# Minibinder interface with a Bacillus subtilis phage protein

The target was a phage protein from Bacillus subtilis.

Target sequence: MKIIKELERGINRLKAKDPFDEAASNLIICIAAYCSEAKINLTTEDGKLNTDLLTRLIEDMPKVIHDLDDSSDAKQYFNHHFGQLALPLLESIKTMAMSVVRHFD

Starting binder: SFIKEIYKFINKVIEFKKSDAKALSKAGNSPPSLRKILRKIIKESIEDLEEVLNILELLKDNSEIYKENKSRAKKALKRFKKLLKAFQ

The predicted pose of the binder on its target:
Amino acid sequence: MKIIKELERGINRLKAKDPFDEAASNLIICIAAYCSEAKINLTTEDGKLNTDLLTRLIEDMPKVIHDLDDSSDAKQYFNHHFGQLALPLLESIKTMAMSVVRHFD
Amino acid sequence: SFIKEIYKFINKVIEFKKSDAKALSKAGNSPPSLRKILRKIIKESIEDLEEVLNILELLKDNSEIYKENKSRAKKALKRFKKLLKAFQ
């Protein structure tokens, strides 16, 4: 009985994370991998993060991913995490990802 | 069973972390501000894998499912620690 409660507490700690924060993090990982693959420079001329470009990539990522070759690491990653999500959920994840980016800007 | 459901959940967490590590290994050339965000994500993943290992310690036995999941979680944790160093 005690060990079952300890297991439940451990599982609940892993589940306590906001699932939208986690998904937003996955979308940011996906974009970083895509930019490396596509040789897209996210640095402005003054050496800062191009937040306008990053925001546009966050908005467009599902469409960009759809057009990639199936061997793309970014496409495989995106489909693994988001491939069956309903569009309203994906829009909420985009909003959270933009909030993360603005926090670090 | 309850224990079987826990292993299903742990397996899912480990598989997602493996996918994350693969993608992160391709993102090493990200600019400094993005690398800062990615480092935070990596640190959070390390904490999650440490919690998986804590759960596995409670399930400790001689079964193959225990041994396999412990090995997979430890391997993933080692990979994320290497990623953290690479993103500094």

All structures and outcomes here were computed, and none was tested in the laboratory.

## The faces of binder helices 1 and 2

The first variant was Ile6Leu + Ala23Val + Lys26Gln. In helix 1, Ile6 touched target Leu7, Ala23 touched target Tyr77, and Lys26 formed a salt bridge with target Asp73. It was predicted to bind far more weakly than the parent, the starting design. Both new hydrophobic residues reached more of the target, but Gln26 offered Asp73 only a hydrogen bond. Losing the charge pair may have outweighed the added packing.

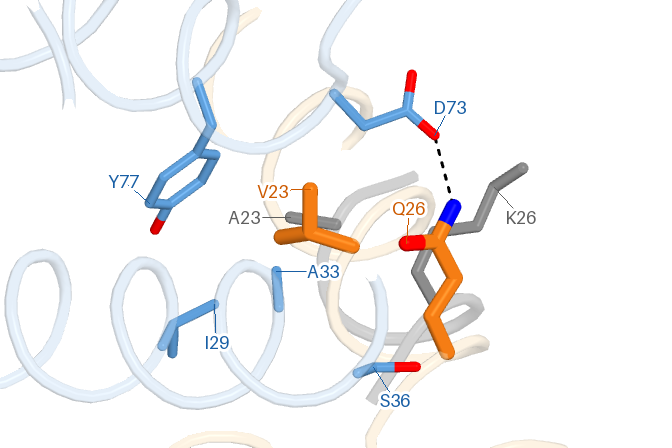
Ala23Val and Lys26Gln near target Ile29, Asp73 and Tyr77, with old side chains gray, new ones orange and target residues blue. These views use one predicted model apiece and draw its polar contacts as dashes; the text follows the consensus of the predictions, so the two can differ.

Leu38Val + Ile41Met + Asp48Ile altered helix 2, where Leu38 lay against target Ile29 and Ala32, Ile41 against target Ser25 and Ile29, and Asp48 formed a salt bridge with target Lys17. The mutations were predicted to impair binding severely. No reliable complex emerged, so the cause was uncertain.

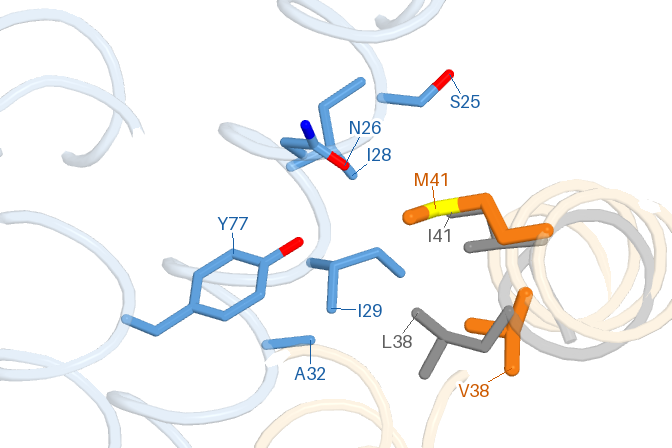
Ile41Met and Leu38Val beside target Ser25, Ile29 and Ala32.

In Asp20Glu + Lys40Leu + Glu51Leu, the original Asp20 hydrogen-bonded to target Tyr77 and His81, Lys40 grazed target Phe104, and Glu51 paired with target Arg13. This was a much poorer predicted binder. Leu40 settled against Phe104, but the longer Glu20 lost both hydrogen bonds and Leu51 could not form a salt bridge. These polar losses were the likely cost.

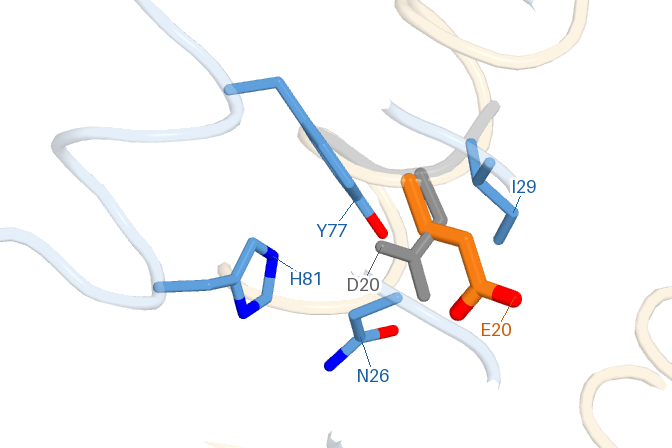
Asp20Glu among target Asn26, Ile29, Tyr77 and His81.

Lys17Gly + Leu38Met + Leu58Ile replaced a lysine that skimmed target Glu22, the leucine on target Ile29 and Ala32, and another on target Glu6 and Leu7. Predicted binding was far weaker. Ile58 kept its partners, whereas Met38 hardly reached its own. Looser packing could have contributed, as could glycine's tendency to destabilize a helix.

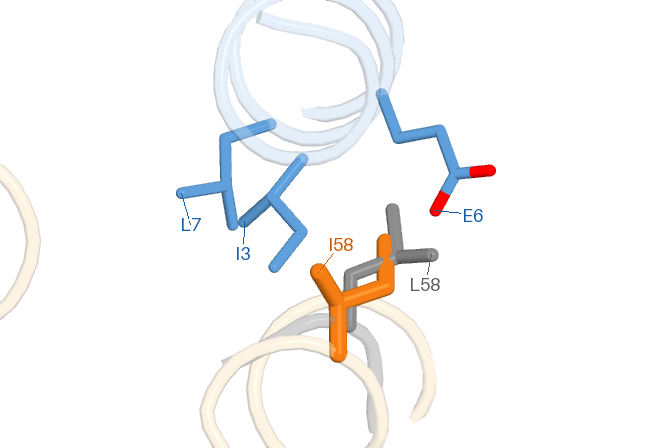
Leu58Ile next to target Ile3, Glu6 and Leu7.

Next came Ala23Phe + Leu38Lys + Glu44Trp, changing the alanine on target Tyr77, the leucine on target Ile29 and Ala32, and a glutamate just within reach of target Lys17. The variant was predicted to bind much more weakly. Both aromatic rings found new contacts, but Lys38 put a charge beside hydrophobic Ile29, and binder Asp20 lost its hydrogen bond to Tyr77. The rigid Phe23 may have crowded that site.

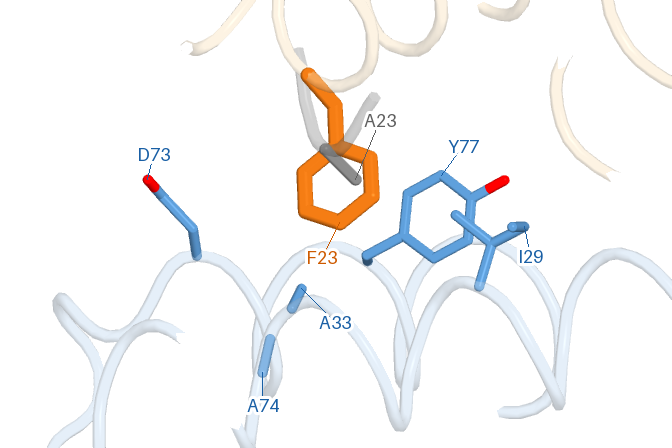
Ala23Phe near target Ala33, Asp73 and Tyr77.

Asp20Ile + Ser33Met + Ile37Thr replaced the hydrogen-bonding aspartate, a serine touching target Leu49, and an isoleucine contacting target Ile28 and Phe104. It proved a far poorer predicted binder, with no dependable placement on the target. Plausibly, position 20 needed a polar group and position 37 a larger hydrophobic one.

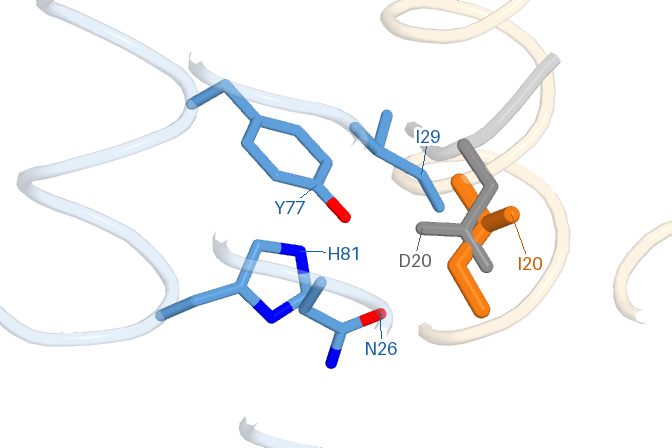
Asp20Ile with target Asn26, Ile29, Tyr77 and His81.

## The edge near target His80 and His81

Phe16Gln + Ser19Gln + Gly28Lys involved a phenylalanine resting on target His80 and His81, a serine at their fringe, and a loop glycine with no lasting target contact. Predicted binding was essentially unchanged. Gln16 only brushed His80, Gln19 leaned against it, and Lys28 found no partner. The aromatic contact appeared dispensable, or Gln19 made up for it.

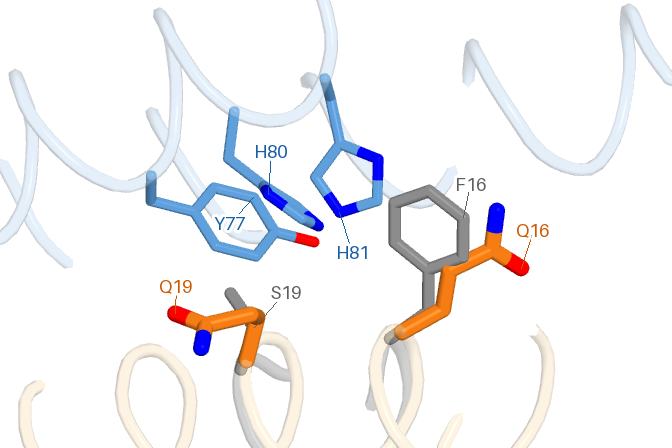
Ser19Gln and Phe16Gln beside target Tyr77, His80 and His81.

Phe16Gln + Ser19Asn changed the same two residues by the target histidines, and was predicted to bind about as well as the parent. Gln16 made no persistent contact, while Asn19 hydrogen-bonded to His80. This edge seemed tolerant of polar replacements, though neither variant was kept.

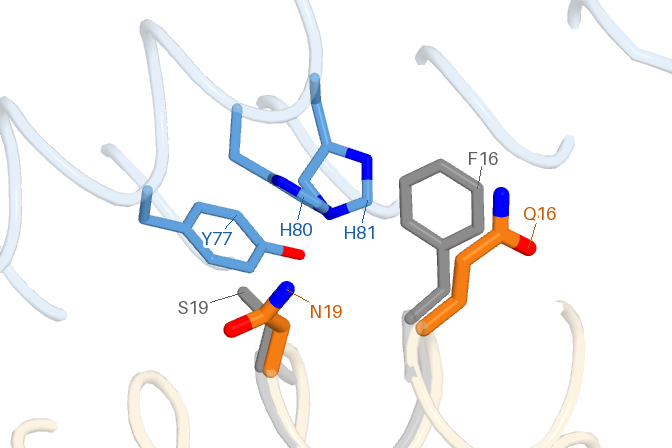
Ser19Asn and Phe16Gln beside target Tyr77, His80 and His81.

## The binder loop and its flanking helices

In Pro31Lys + Ile41Val + Glu51Leu, the loop proline had touched target Leu42, Ile41 had spanned target Ser25 and Ile29, and Glu51 had paired with target Arg13. The combination was predicted to impair binding greatly. Lys31 contacted target Cys35 instead of Leu42, the shorter Val41 lost Ile29, and the salt bridge disappeared. Any of these could have been responsible.

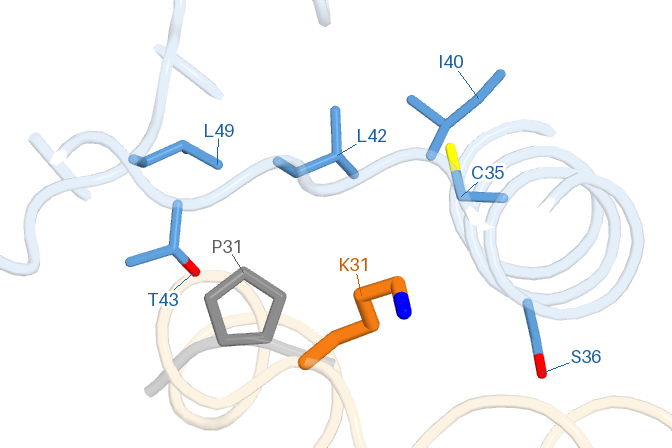
Pro31Lys near target Cys35, Leu42, Thr43 and Leu49.

Ala27Met + Leu38Val changed two residues that both met target Ala32. Binding was predicted to be much weaker, and the binder could not be placed with confidence. Methionine may have been too large for an alanine-to-alanine contact, or valine too short to fill the leucine's place.

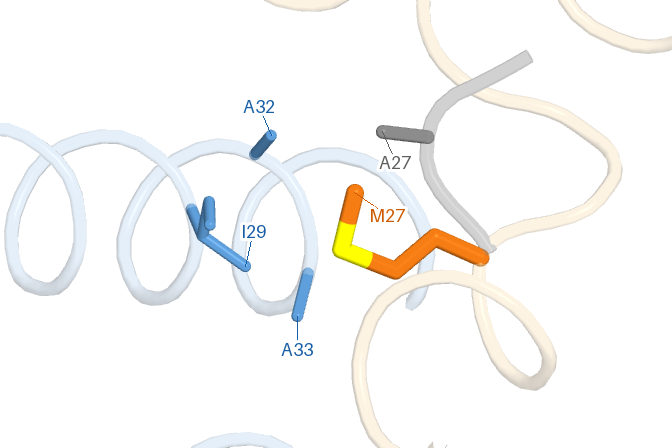
Ala27Met facing target Ile29, Ala32 and Ala33.

Asp20Phe + Ser33Leu returned to the aspartate bonded to target Tyr77 and His81 and the serine on target Leu49. The result was a far poorer predicted binder. No trustworthy complex was obtained, but phenylalanine could not have supplied the aspartate's hydrogen bonds.

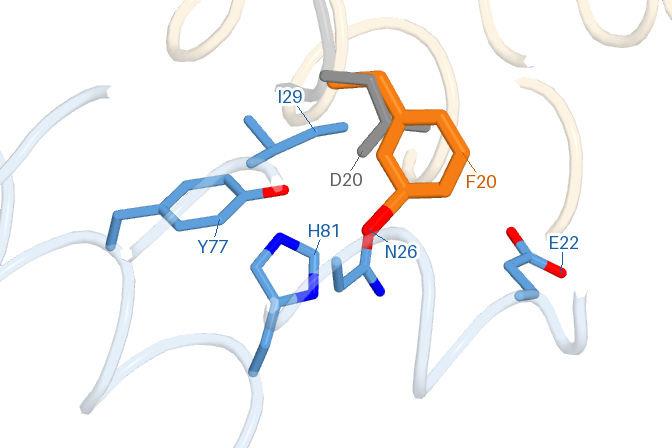
Asp20Phe among target Asn26, Ile29, Tyr77 and His81.

Ser30Glu + Ser33Gln lengthened two serines, one in the loop grazing target Ala32 and one in helix 2 touching target Leu49. This variant was predicted to bind more tightly and became the parent. Glu30 rested on Ala32, Gln33 reached target Phe104 as well as Leu49, and binder Asp20 gained a hydrogen bond to target Asn26. Longer polar side chains probably added packing while keeping their tips compatible with water.

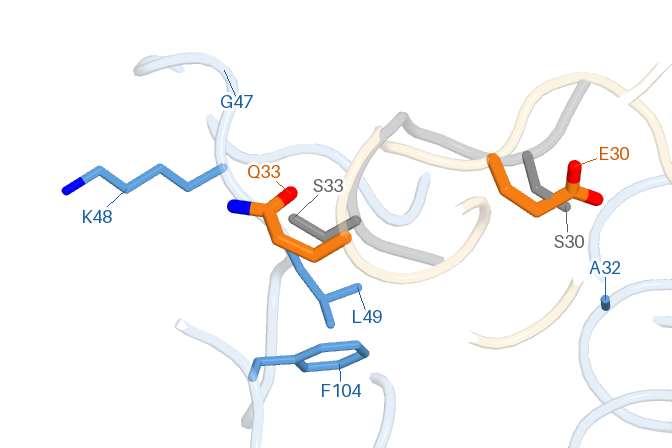
Ser33Gln and Ser30Glu with target Ala32, Leu49 and Phe104.

Asp20Asn + Ala23Met + Ala86Glu followed. Asp20 now hydrogen-bonded to target Asn26, Tyr77 and His81, Ala23 touched only Tyr77, and Ala86 in helix 3 was off the interface. The mutations were predicted to improve binding and were all carried forward. Asn20, similar in size to aspartate, kept the bonds to Asn26 and Tyr77. Met23 reached target Ile29, Ala33, Asp73, Ala74 and Tyr77, while Glu86 remained out of contact. Methionine's flexibility may have suited this pocket better than valine or phenylalanine, though none was tested alone.

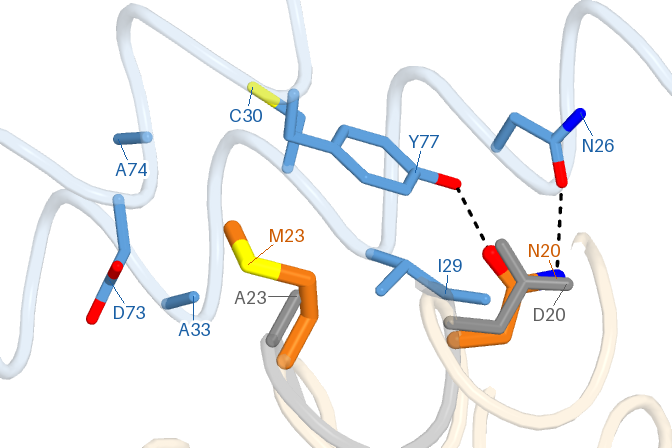
Asp20Asn and Ala23Met near target Asn26, Ile29, Ala33, Asp73 and Tyr77.

Met23Glu + Ala27Tyr + Lys36Tyr replaced that methionine, the alanine on target Ala32, and a lysine lying along target Phe104. Predicted binding fell sharply, and no credible arrangement was found. Glu23 would have brought negative charge into a largely hydrophobic pocket beside target Asp73, and Tyr27 probably lacked room.

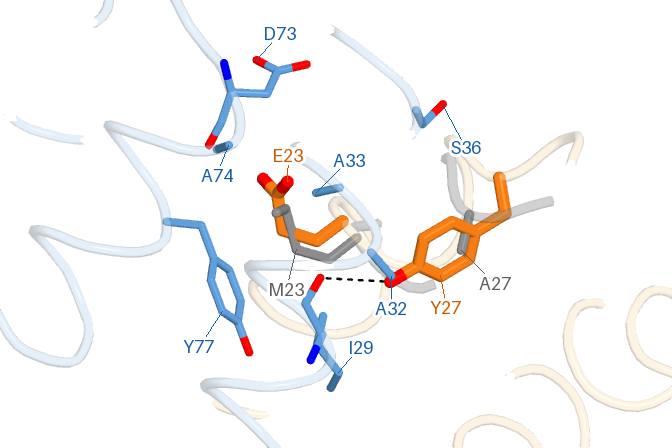
Met23Glu and Ala27Tyr near target Ile29, Ala32, Asp73 and Tyr77.

In Leu24Ile + Gly28Lys + Ser63Pro, the leucine had contacted target Ile29, the glycine had skimmed target Ser36, and the helix 3 serine had no target partner. This was a better predicted binder and became the parent. Ile24 stayed on Ile29, and neither Lys28 nor Pro63 held a target contact. Nearby, binder Glu30 gained a hydrogen bond to Ser36. The mutated residues' contacts did not explain the gain, which may have reflected a subtle backbone adjustment.

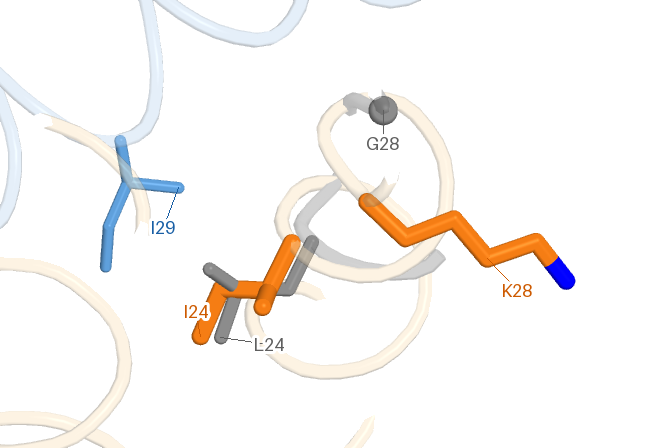
Leu24Ile and Gly28Lys with target Ile29.

Gln33Trp + Asp48Lys replaced a glutamine that by now hydrogen-bonded to the backbone of target Leu49 and an aspartate touching target Leu14. It was predicted to bind far more weakly. Trp33 reached target Leu42, Leu49 and Val101, and Lys48 formed a salt bridge with target Glu22. However, the glutamine's hydrogen bond vanished and binder Pro31 and Leu34 lost Leu49, suggesting that the bulky ring displaced its neighbors.

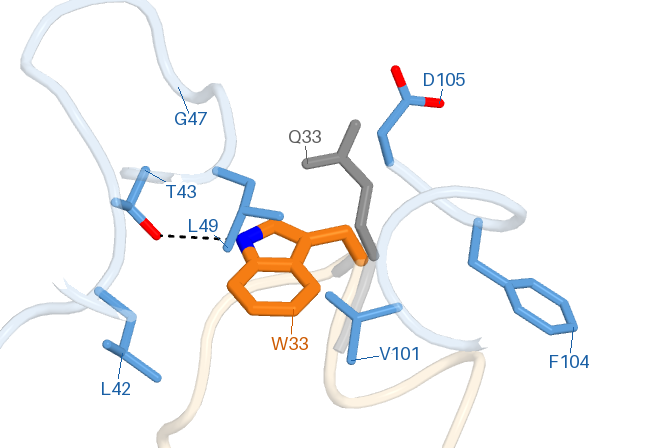
Gln33Trp among target Leu42, Leu49, Val101 and Phe104.

## The interface as a whole

The best design combined Asp20Asn + Ala23Met + Leu24Ile + Gly28Lys + Ser30Glu + Ser33Gln + Ser63Pro + Ala86Glu. It was a far better predicted binder than the starting design, with a confidently modelled interface.

Final binder: SFIKEIYKFINKVIEFKKSNAKMISKAKNEPPQLRKILRKIIKESIEDLEEVLNILELLKDNPEIYKENKSRAKKALKRFKKLLKEFQ

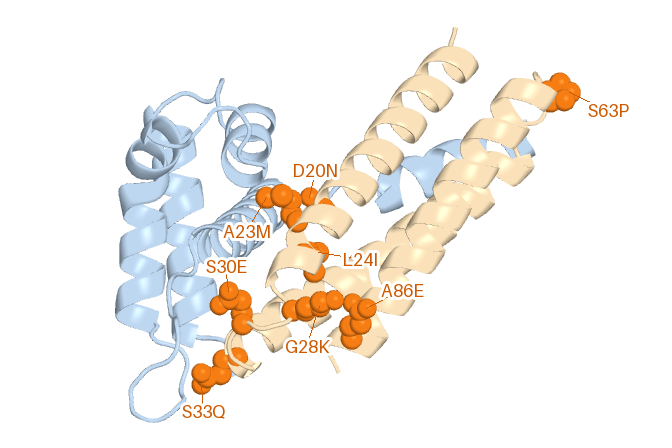
The final complex, with the target pale blue, the binder pale orange and side chains that differ from the start as orange spheres.

Since mutations always came in groups, individual preferences were inferred. The predictions favored a closely fitted hydrophobic center, with binder Ile24, Ile37, Leu38 and Ile41 around target Ile28 and Ile29, a flexible Met23 beside target Tyr77, and a small Ala27 against target Ala32. Binder Ile6, Phe9, Ile55 and Leu58 covered the target surface running from Leu7 to Leu14.

Around the center, the predictions favored a short hydrogen-bonding residue at binder position 20, Pro31 by target Leu42, and long polar side chains at binder positions 30 and 33. They also favored keeping the salt bridges from binder Lys26 to target Asp73 and from binder Glu51 to target Arg13, while binder positions 16 and 19 were forgiving. They argued against bulk at binder position 27, hydrophobic replacements at 20, 33 or 51, negative charge at 23, and replacing Leu38 or Ile41.